# Engineering a Nanobody Against an Archaeal Peroxiredoxin

The target is a thioredoxin-dependent peroxiredoxin from Archaea.

Target sequence: MGELVDGSVFKNGWTIIFFYPKASSPGCTIQACEFRDLSEDLSNVGAQIFGVSSDKKHHQLRFKEERGLDFSLLSDSKNELQKALGMKKSLGLLPGRVTFIVDSNGIIKDVFNSQLRFKQHAKRALNKLKQQ

Starting nanobody, numbered sequentially: QVQLQESGGGLVQPGGSLRLSCAASGSVSGIKESGWYRQAPGKQRELVAAIDSNGGTVYADSVKGRFTISRDNAKNTVYLQMNSLKPEDTAVYYCTALVEGSVNPYWGQGTQVTVSS

Predicted structure:
């Protein structure tokens, strides 16, 4: 979490930050599993992946273990990262499903906000980065 | 800019029906998903239903089987048909639109739905 807030993680290449409303829910499972299924392809184009929600850390760890997720899940229970990225606190489940692509200079290069298109978060990120 | 205007709210008895409308104007070609949220006094806004440009839908569990979201692309209007209304459906209902590339949705001003026993 701290490396995302202070931006030190960005100097390692591309960073994908995907927000999801609730760990282990059906839509969030589909979304996270698509990121897992594409994670080698995303790594090959120089991207690291972080999943973020307001769930407590132990729910995040259980979600990661149950679904074999090979990337970090971060708890943003105080909404610090949400605020830094311009996501408004008063929104319920929408737009809590937003994916950001951030370059090595910390510049947001893509924002994909979709409550319904669970798999497109990962697919769009891969497609966008292949065009680099 | 997108402007959203809700209509169709009102007072209804339990078991009754209402149809909400949300007309979109302005730069509407960028809208990829539309939806309805509601907020009861003292509670956070919650998703009720959403629809994407391909006709895919999602519903809150509390309204499944009772509410139907639909879209008329020619009119840039999204509807929420609310059947079998219950007192717990009482809330201000807000229309939303998600525009490609935006972090936050656009919001309407809201329309009051009151289901009184």
């Amino acid at each position: 979490m701290g490396e995302l807030v202070d931006g030190s993680v960005f100097k390692n290449g591309w960073t994908i930050i995907f927000f999801y409303p609730k760990a282990s829910s059906p839509g969030c499972t589909i979304q996270a599993c698509e990121f897992r299924d594409l994670s080698e392809d995303l790594s090959n184009v120089g991207a690291q992946i972080f999943g973020v929600s307001s769930d407590k850390k132990h729910h995040q760890l259980r979600f990661k273990e149950e679904r074999g997720l090979d990337f970090s899940l971060l708890s943003d229970s105080k909404n610090e990262l949400q605020k830094a990225l311009g996501m408004k606190k008063s929104l319920g489940l929408l737009p809590g499903r937003v994916t950001f692509i951030v370059d090595s200079n910390g510049i947001i290069k893509d924002v994909f906000n979709s409550q319904l298109r669970f798999k497109q978060h990962a697919k769009r990120a891969l497609n966008k980065l292949k065009q680099q | 800019q997108v402007q959203l205007q809700e209509s169709g709210g009102g007072l209804v008895q339990p078991g009754g029906s209402l149809r909400l409308s949300c007309a979109a104007s302005g730069s509407v070609s960028g809208i990829k998903e539309s939806g309805w949220y509601r907020q009861a006094p003292g509670k956070q806004r919650e998703l009720v239903a959403a629809i994407d440009s391909n006709g895919g839908t999602v519903y809150a569990d509390s309204v499944k089987g009772r509410f139907t979201i639909s879209r008329d692309n020619a009119k840039n209007t999204v509807y929420l048909q609310m059947n079998s209304l219950k007192p717990e459906d009482t809330a201000v209902y807000y229309c939303t639109a998600l525009v490609e590339g935006s972090v936050n949705p656009y919001w309407g001003q809201g329309t009051q739905v009151t289901v009184s026993s």

All structures and binding changes described here are computational predictions, not experimental observations.

## Mutant 1

The predicted consequence of Glu33→Tyr and Ile51→Thr is greatly weakened binding. The binder's Glu33, in CDR1, hydrogen-bonds to target Ser114 and the Gln115 backbone, while Ile51, in CDR2, only grazes target Leu116. The mutant cannot be placed reliably, perhaps because tyrosine is too bulky for this polar site. The starting sequence remains the working design.

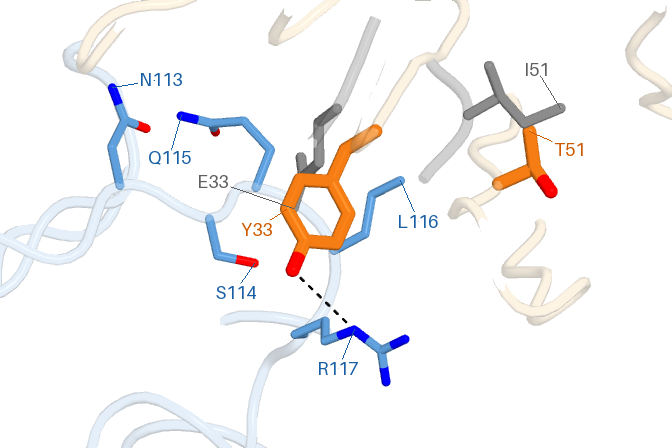
Glu33→Tyr and Ile51→Thr near target Ser114, Gln115 and Leu116, with old side chains gray, new ones orange and target residues blue. Each close-up shows one of several predicted models, with close polar atoms joined by dashes; the text follows the consensus of the predictions, so the two can differ.

## Mutant 2

Evaluated together, Gly101→Ala and Ser102→Glu in CDR3 are predicted to help binding. Position 101 still just brushes target Val111, but position 102 gains a backbone hydrogen bond to target Asn113. Binder Glu100 now rests against target Phe112, and binder Glu33 replaces Asp52 as the salt-bridge partner of target Arg117. The loop may be better seated. Both substitutions are kept.

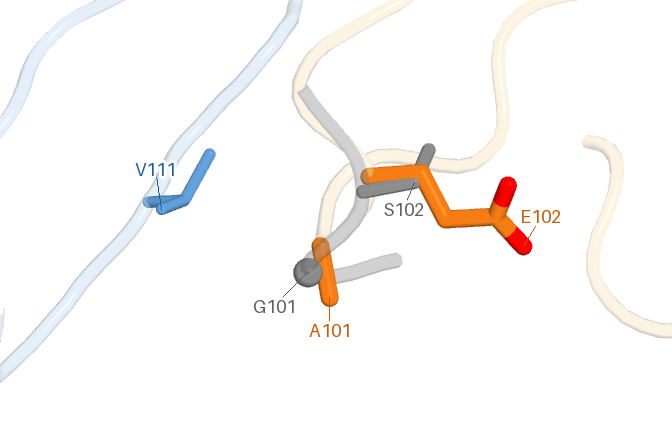
Gly101→Ala and Ser102→Glu beside target Val111.

## Mutant 3

Carrying Leu98→His and Ala101→Leu, the binder is modelled to bind far less readily. In CDR3, His98 trades leucine's packing against target Ser114 and Gln115 for packing and a hydrogen bond with Asn113, while Leu101 makes only glancing contacts. The cost may lie elsewhere: binder Glu100 loses its contacts with target Phe112 and Asn113, and binder Glu33 loses its salt bridge.

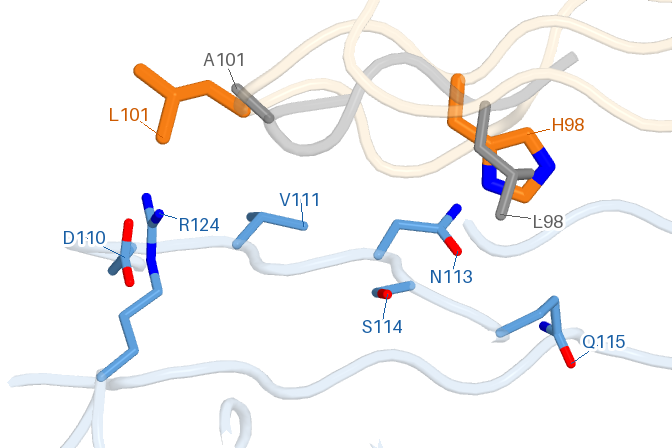
Leu98→His and Ala101→Leu near target Val111, Asn113 and Gln115.

## Mutant 4

With Lys32→Thr and Glu33→Asn installed, the binder is predicted to be far inferior. No dependable bound structure emerges. Lys32 hardly reaches target Arg117, whereas Glu33 supplies hydrogen bonds and a salt bridge, a network that the shorter, uncharged asparagine probably cannot reproduce.

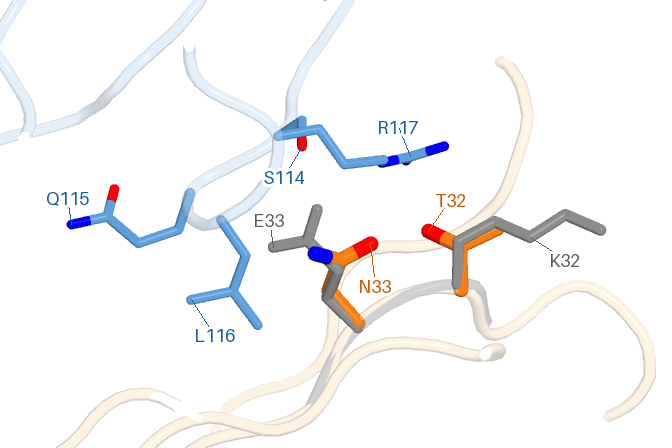
Lys32→Thr and Glu33→Asn overlaid on the earlier design's pose, near target Ser114 and Arg117.

## Mutant 5

Val58→Leu and Val103→Pro are expected to improve binding. Leu58, in CDR2, lies against target Leu116 as valine did. Pro103, in CDR3, gives up target Met87 but keeps the packing against target Phe100 and Val111 and the backbone hydrogen bond to Asn113. These contacts do not explain the gain, although proline may stiffen the loop. Both substitutions enter the working design.

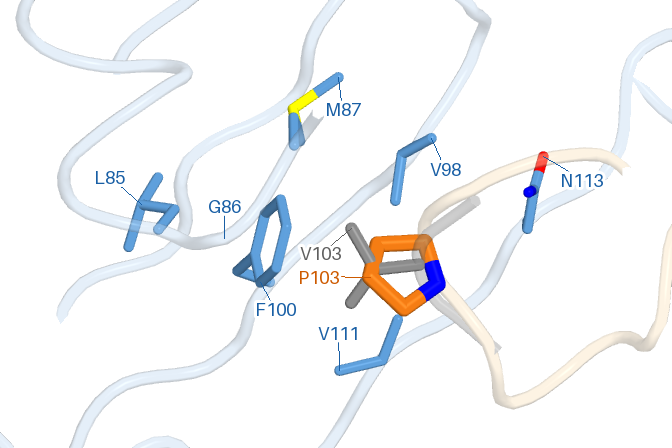
Val103→Pro among target Met87, Phe100, Val111 and Asn113.

## Mutant 6

The computed consequence of Glu100→Phe and Pro103→Tyr is much weaker binding. The complex has no reliable model. Phenylalanine cannot replace Glu100's salt bridges to target Arg117 and Arg124, and tyrosine may crowd the nonpolar patch where proline sits.

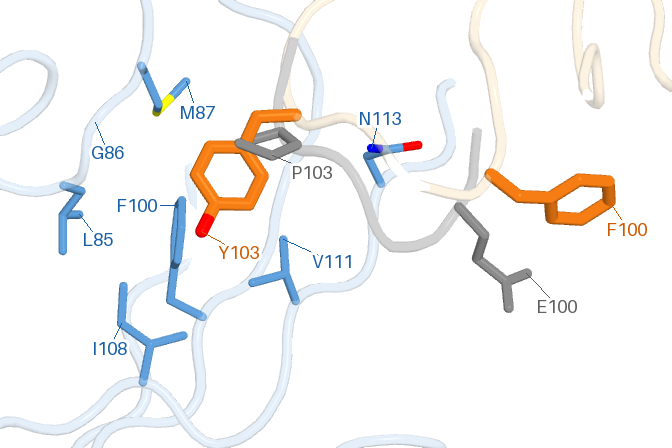
Glu100→Phe and Pro103→Tyr with target Met87, Phe100 and Val111.

## Mutant 7

On evaluation, Gly56→Ser and Leu58→Tyr neither help nor hurt predicted binding. Tyrosine takes over leucine's contact with target Leu116, which position 56 still only skims. This edge of CDR2 seems to have room for a ring. Neither substitution is kept.

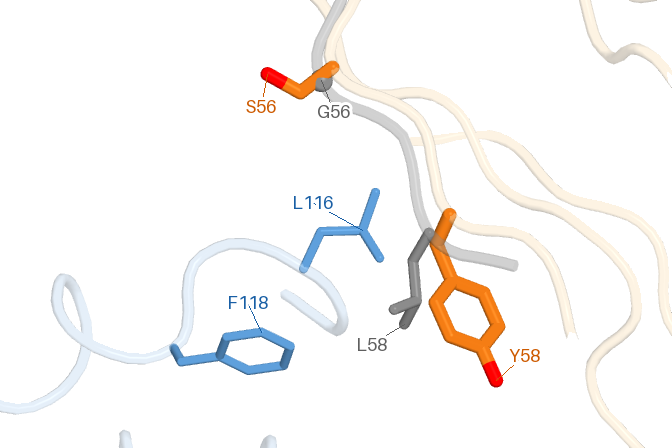
Gly56→Ser and Leu58→Tyr beside target Leu116 and Phe118.

## Mutant 8

Bearing Val28→Thr and Ser34→Met in CDR1, the binder is predicted to bind more readily. Neither position touches the target consistently, before or after. However, binder Leu58 now reaches target Phe118, and framework Trp107 meets target Leu93, suggesting an indirect adjustment of the fit. Both substitutions are carried forward.

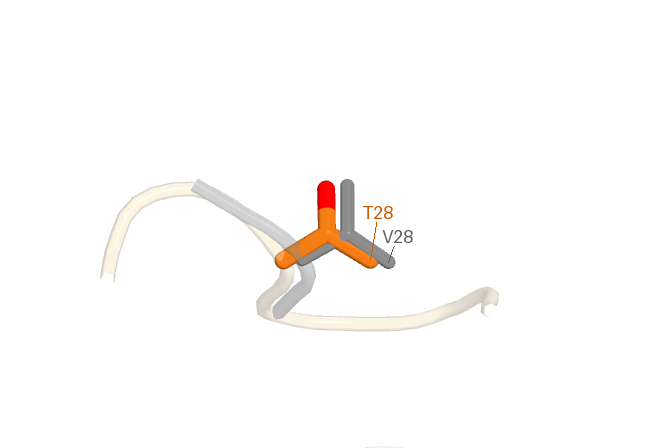
Val28→Thr, with no target residue close enough to draw.

## Mutant 9

With Leu58→Tyr and Glu100→Thr in place, the binder is expected to prove inferior. Tyr58 keeps target Leu116 but loses Phe118. Thr100 preserves the packing against target Phe112 and the backbone hydrogen bond with Asn113 but, being neutral, forfeits both arginine salt bridges, a plausible source of the decline.

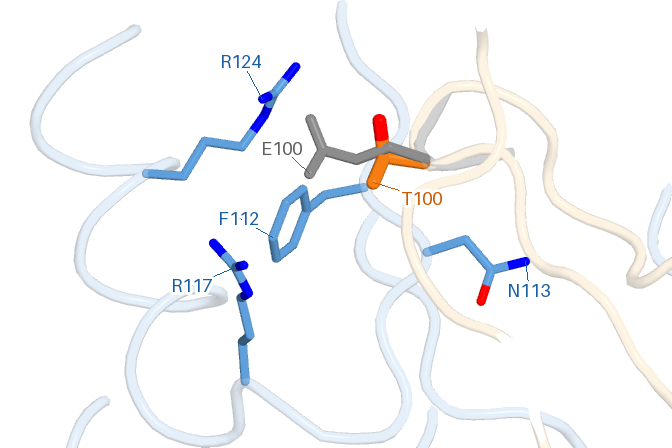
Glu100→Thr near target Phe112, Arg117 and Arg124.

## Mutant 10

Lys32→Trp and Leu58→Phe are expected to weaken binding sharply. Unlike lysine, Trp32 presses against target Phe112 and Arg117 and hydrogen-bonds to the Asn113 backbone. Yet binder Glu100 loses its salt bridge to target Arg117, and position 58 loses target Phe118. New contacts apparently need not repay those they displace.

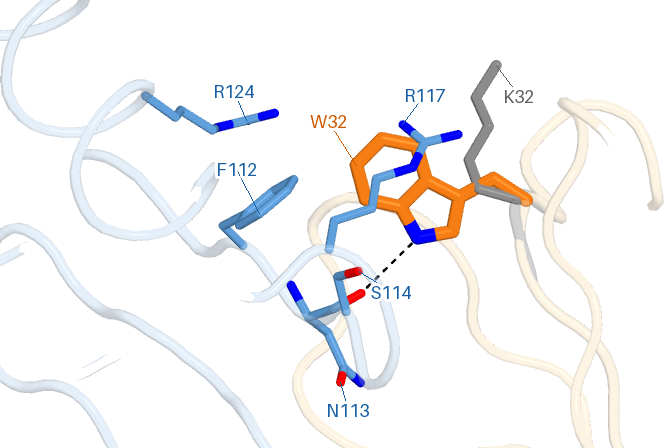
Lys32→Trp near target Phe112, Asn113 and Arg117.

## Mutant 11

The modelled consequence of Asp52→Ile and Glu100→Phe is a large loss of binding. Position 52, in CDR2, still contacts target Leu116. The new phenylalanine adds packing against target Ser114 and Arg117, but both salt bridges vanish, as does binder Leu58's contact with target Phe118. Bulk seems a poor replacement for charge here.

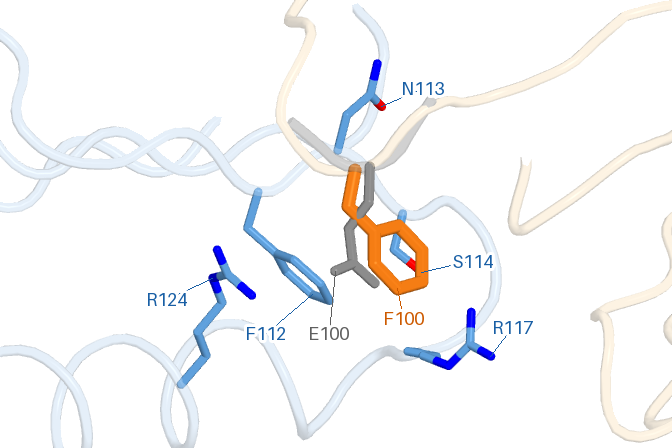
Glu100→Phe near target Ser114, Arg117 and Arg124.

## Mutant 12

Assessed as a pair, Pro103→Ser and Asn104→Asp severely hurt predicted binding. No trustworthy pose is found. Serine offers little nonpolar surface to target Phe100 and Val111. Asn104 hydrogen-bonds to the backbone of target Gly86 and Lys88, and aspartate, lacking the amide donor, probably cannot do the same.

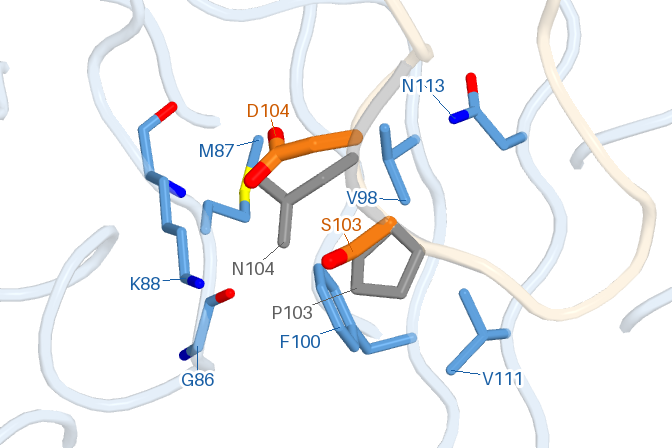
Pro103→Ser and Asn104→Asp overlaid on the earlier design's pose, near target Gly86, Lys88 and Phe100.

## Mutant 13

Given Ile51→Trp and Val99→Ser, the binder is computed to bind far less readily. Old and new residues alike only graze the target, at Leu116 and Asn113 respectively. Binder Leu58 loses target Phe118, but the contacts otherwise explain little, and the nanobody's own packing may be disturbed.

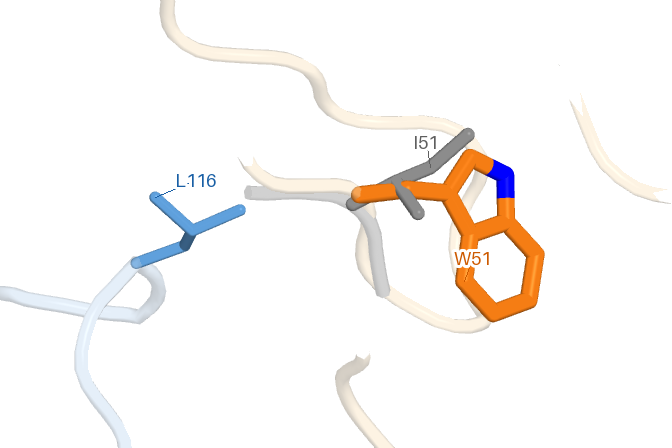
Ile51→Trp beside target Leu116.

## Mutant 14

With Glu100→Ile and Asn104→Leu installed, a far poorer binder is predicted. Ile100 makes no lasting target contact, and Leu104 exchanges asparagine's hydrogen bonds for packing against target Leu91. Binder Pro103 also leaves target Phe100, so removing both polar side chains appears to loosen CDR3.

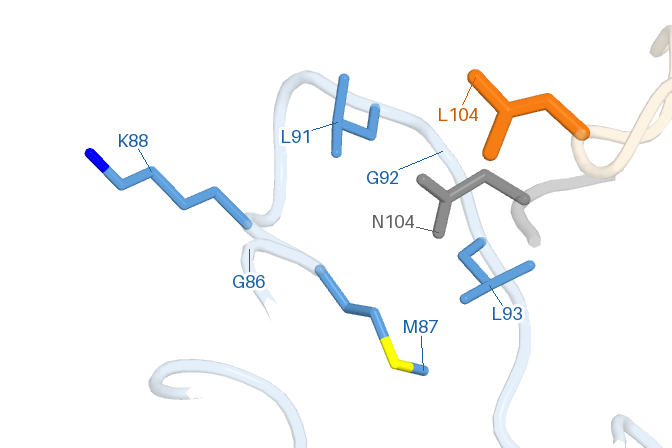
Asn104→Leu near target Gly86, Lys88 and Leu91.

## Mutant 15

Thr57→Lys and Asn104→Glu are expected to weaken binding greatly. Position 57, in CDR2, remains marginal. Glu104 loses asparagine's hydrogen bonds and merely brushes target Leu91, the binder shifts, and its Pro103 no longer bonds to target Asn113. Glutamate, longer and lacking a donor, likely fits this target loop poorly.

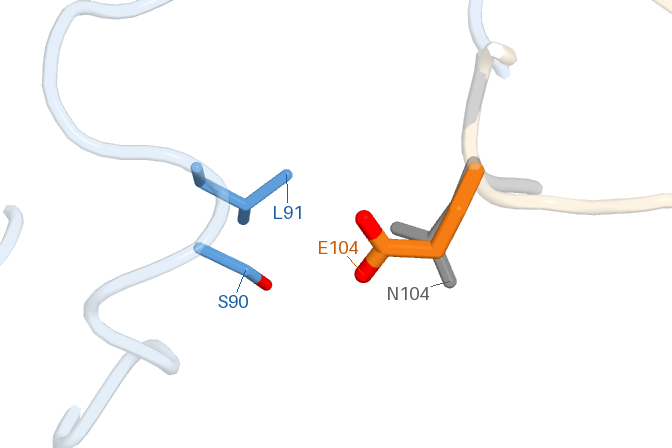
Asn104→Glu near target Ser90 and Leu91, with the old binder overlaid on the new pose.

## Mutant 16

The predicted consequence of Gly56→Leu and Leu58→Phe is roughly preserved binding. Leu56 stays peripheral and Phe58 holds target Leu116, although it loses Phe118 and binder Asp52 loses its packing. This tolerance suggests, without proving, that Trp32 is the main liability in mutant 10. The working design is unchanged.

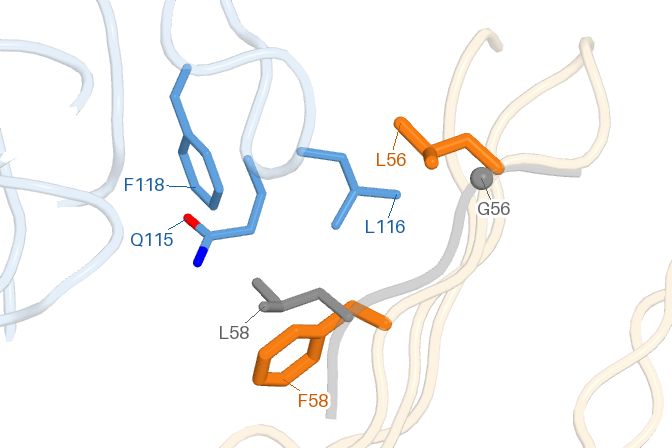
Gly56→Leu and Leu58→Phe near target Gln115, Leu116 and Phe118.

## Mutant 17

Evaluated together, Ala50→Gly and Leu98→Val make little difference to computed binding. Gly50, in CDR2, largely withdraws from target Leu116, as does binder Asp52, while binder Val98 keeps target Asn113 but loses Ser114. These contacts appear dispensable, but neither substitution is adopted.

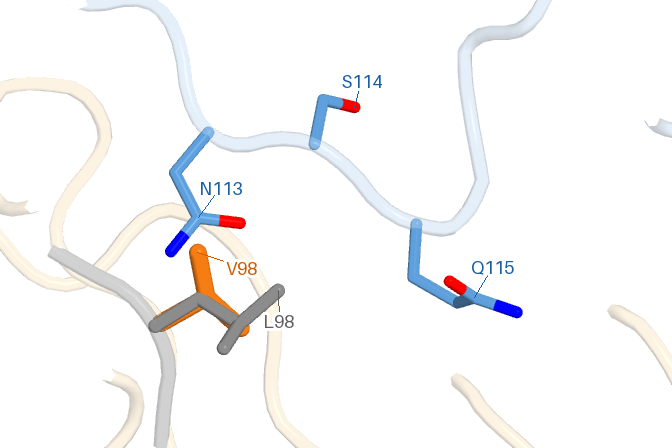
Leu98→Val near target Asn113, Ser114 and Gln115.

## Mutant 18

Carrying Glu100→Leu and Ala101→Val, the binder is predicted to bind less readily. Val101 stays at the fringe of the interface. Leu100 retains target Phe112 and Asn113 and adds Ser114, but cannot pair with the arginines, again suggesting that charge matters.

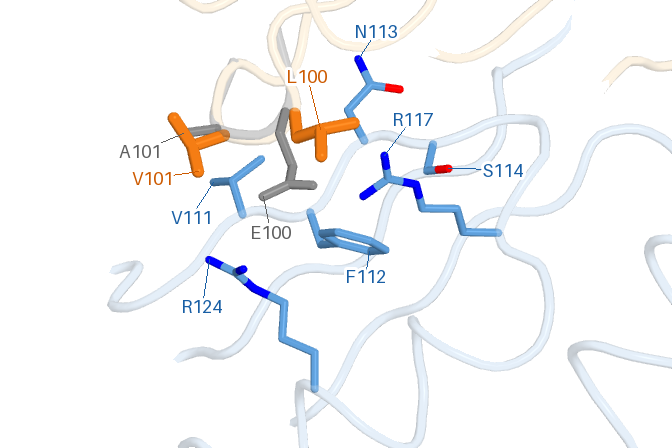
Glu100→Leu and Ala101→Val near target Phe112, Arg117 and Arg124.

## The Final Design

The best design is mutant 8, which combines Val28→Thr, Ser34→Met, Val58→Leu, Gly101→Ala, Ser102→Glu and Val103→Pro. Its interface is modelled confidently, and its predicted binding is far better than that of the starting nanobody.

Final sequence: QVQLQESGGGLVQPGGSLRLSCAASGSTSGIKEMGWYRQAPGKQRELVAAIDSNGGTLYADSVKGRFTISRDNAKNTVYLQMNSLKPEDTAVYYCTALVEAEPNPYWGQGTQVTVSS

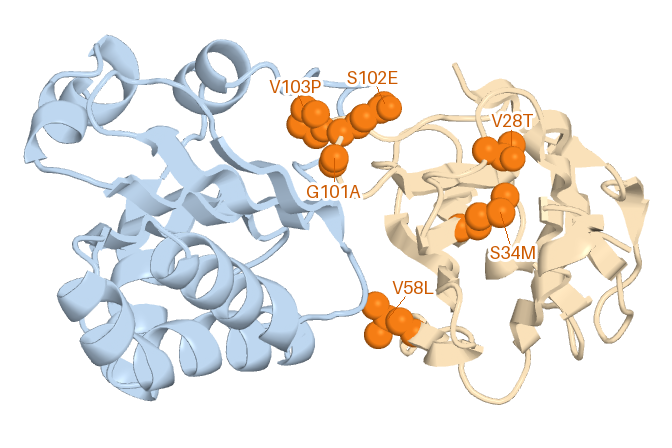
The final complex, with the target pale blue, the binder pale orange and side chains that differ from the start as orange spheres.

## What This Target Wants

The predictions favor three polar anchors on the binder. Glu100 pairs with target Arg117 and Arg124, Glu33 hydrogen-bonds to target Ser114 and the adjoining backbone, and Asn104 offers an amide to the backbone of target Gly86 and Lys88. Every mutant replacing one of them fares worse, although paired substitutions leave individual contributions uncertain.

They also favor a compact nonpolar residue, such as proline, at binder position 103 against target Phe100 and Val111, with the CDR3 backbone bonded to target Asn113. Binder position 58 covers target Leu116 and accepts leucine or an aromatic ring.

The predictions argue against trading the anchors for hydrophobic bulk, making binder position 104 acidic, or placing tryptophan at binder positions 32 or 51. Extra packing seems useful only when the polar network survives.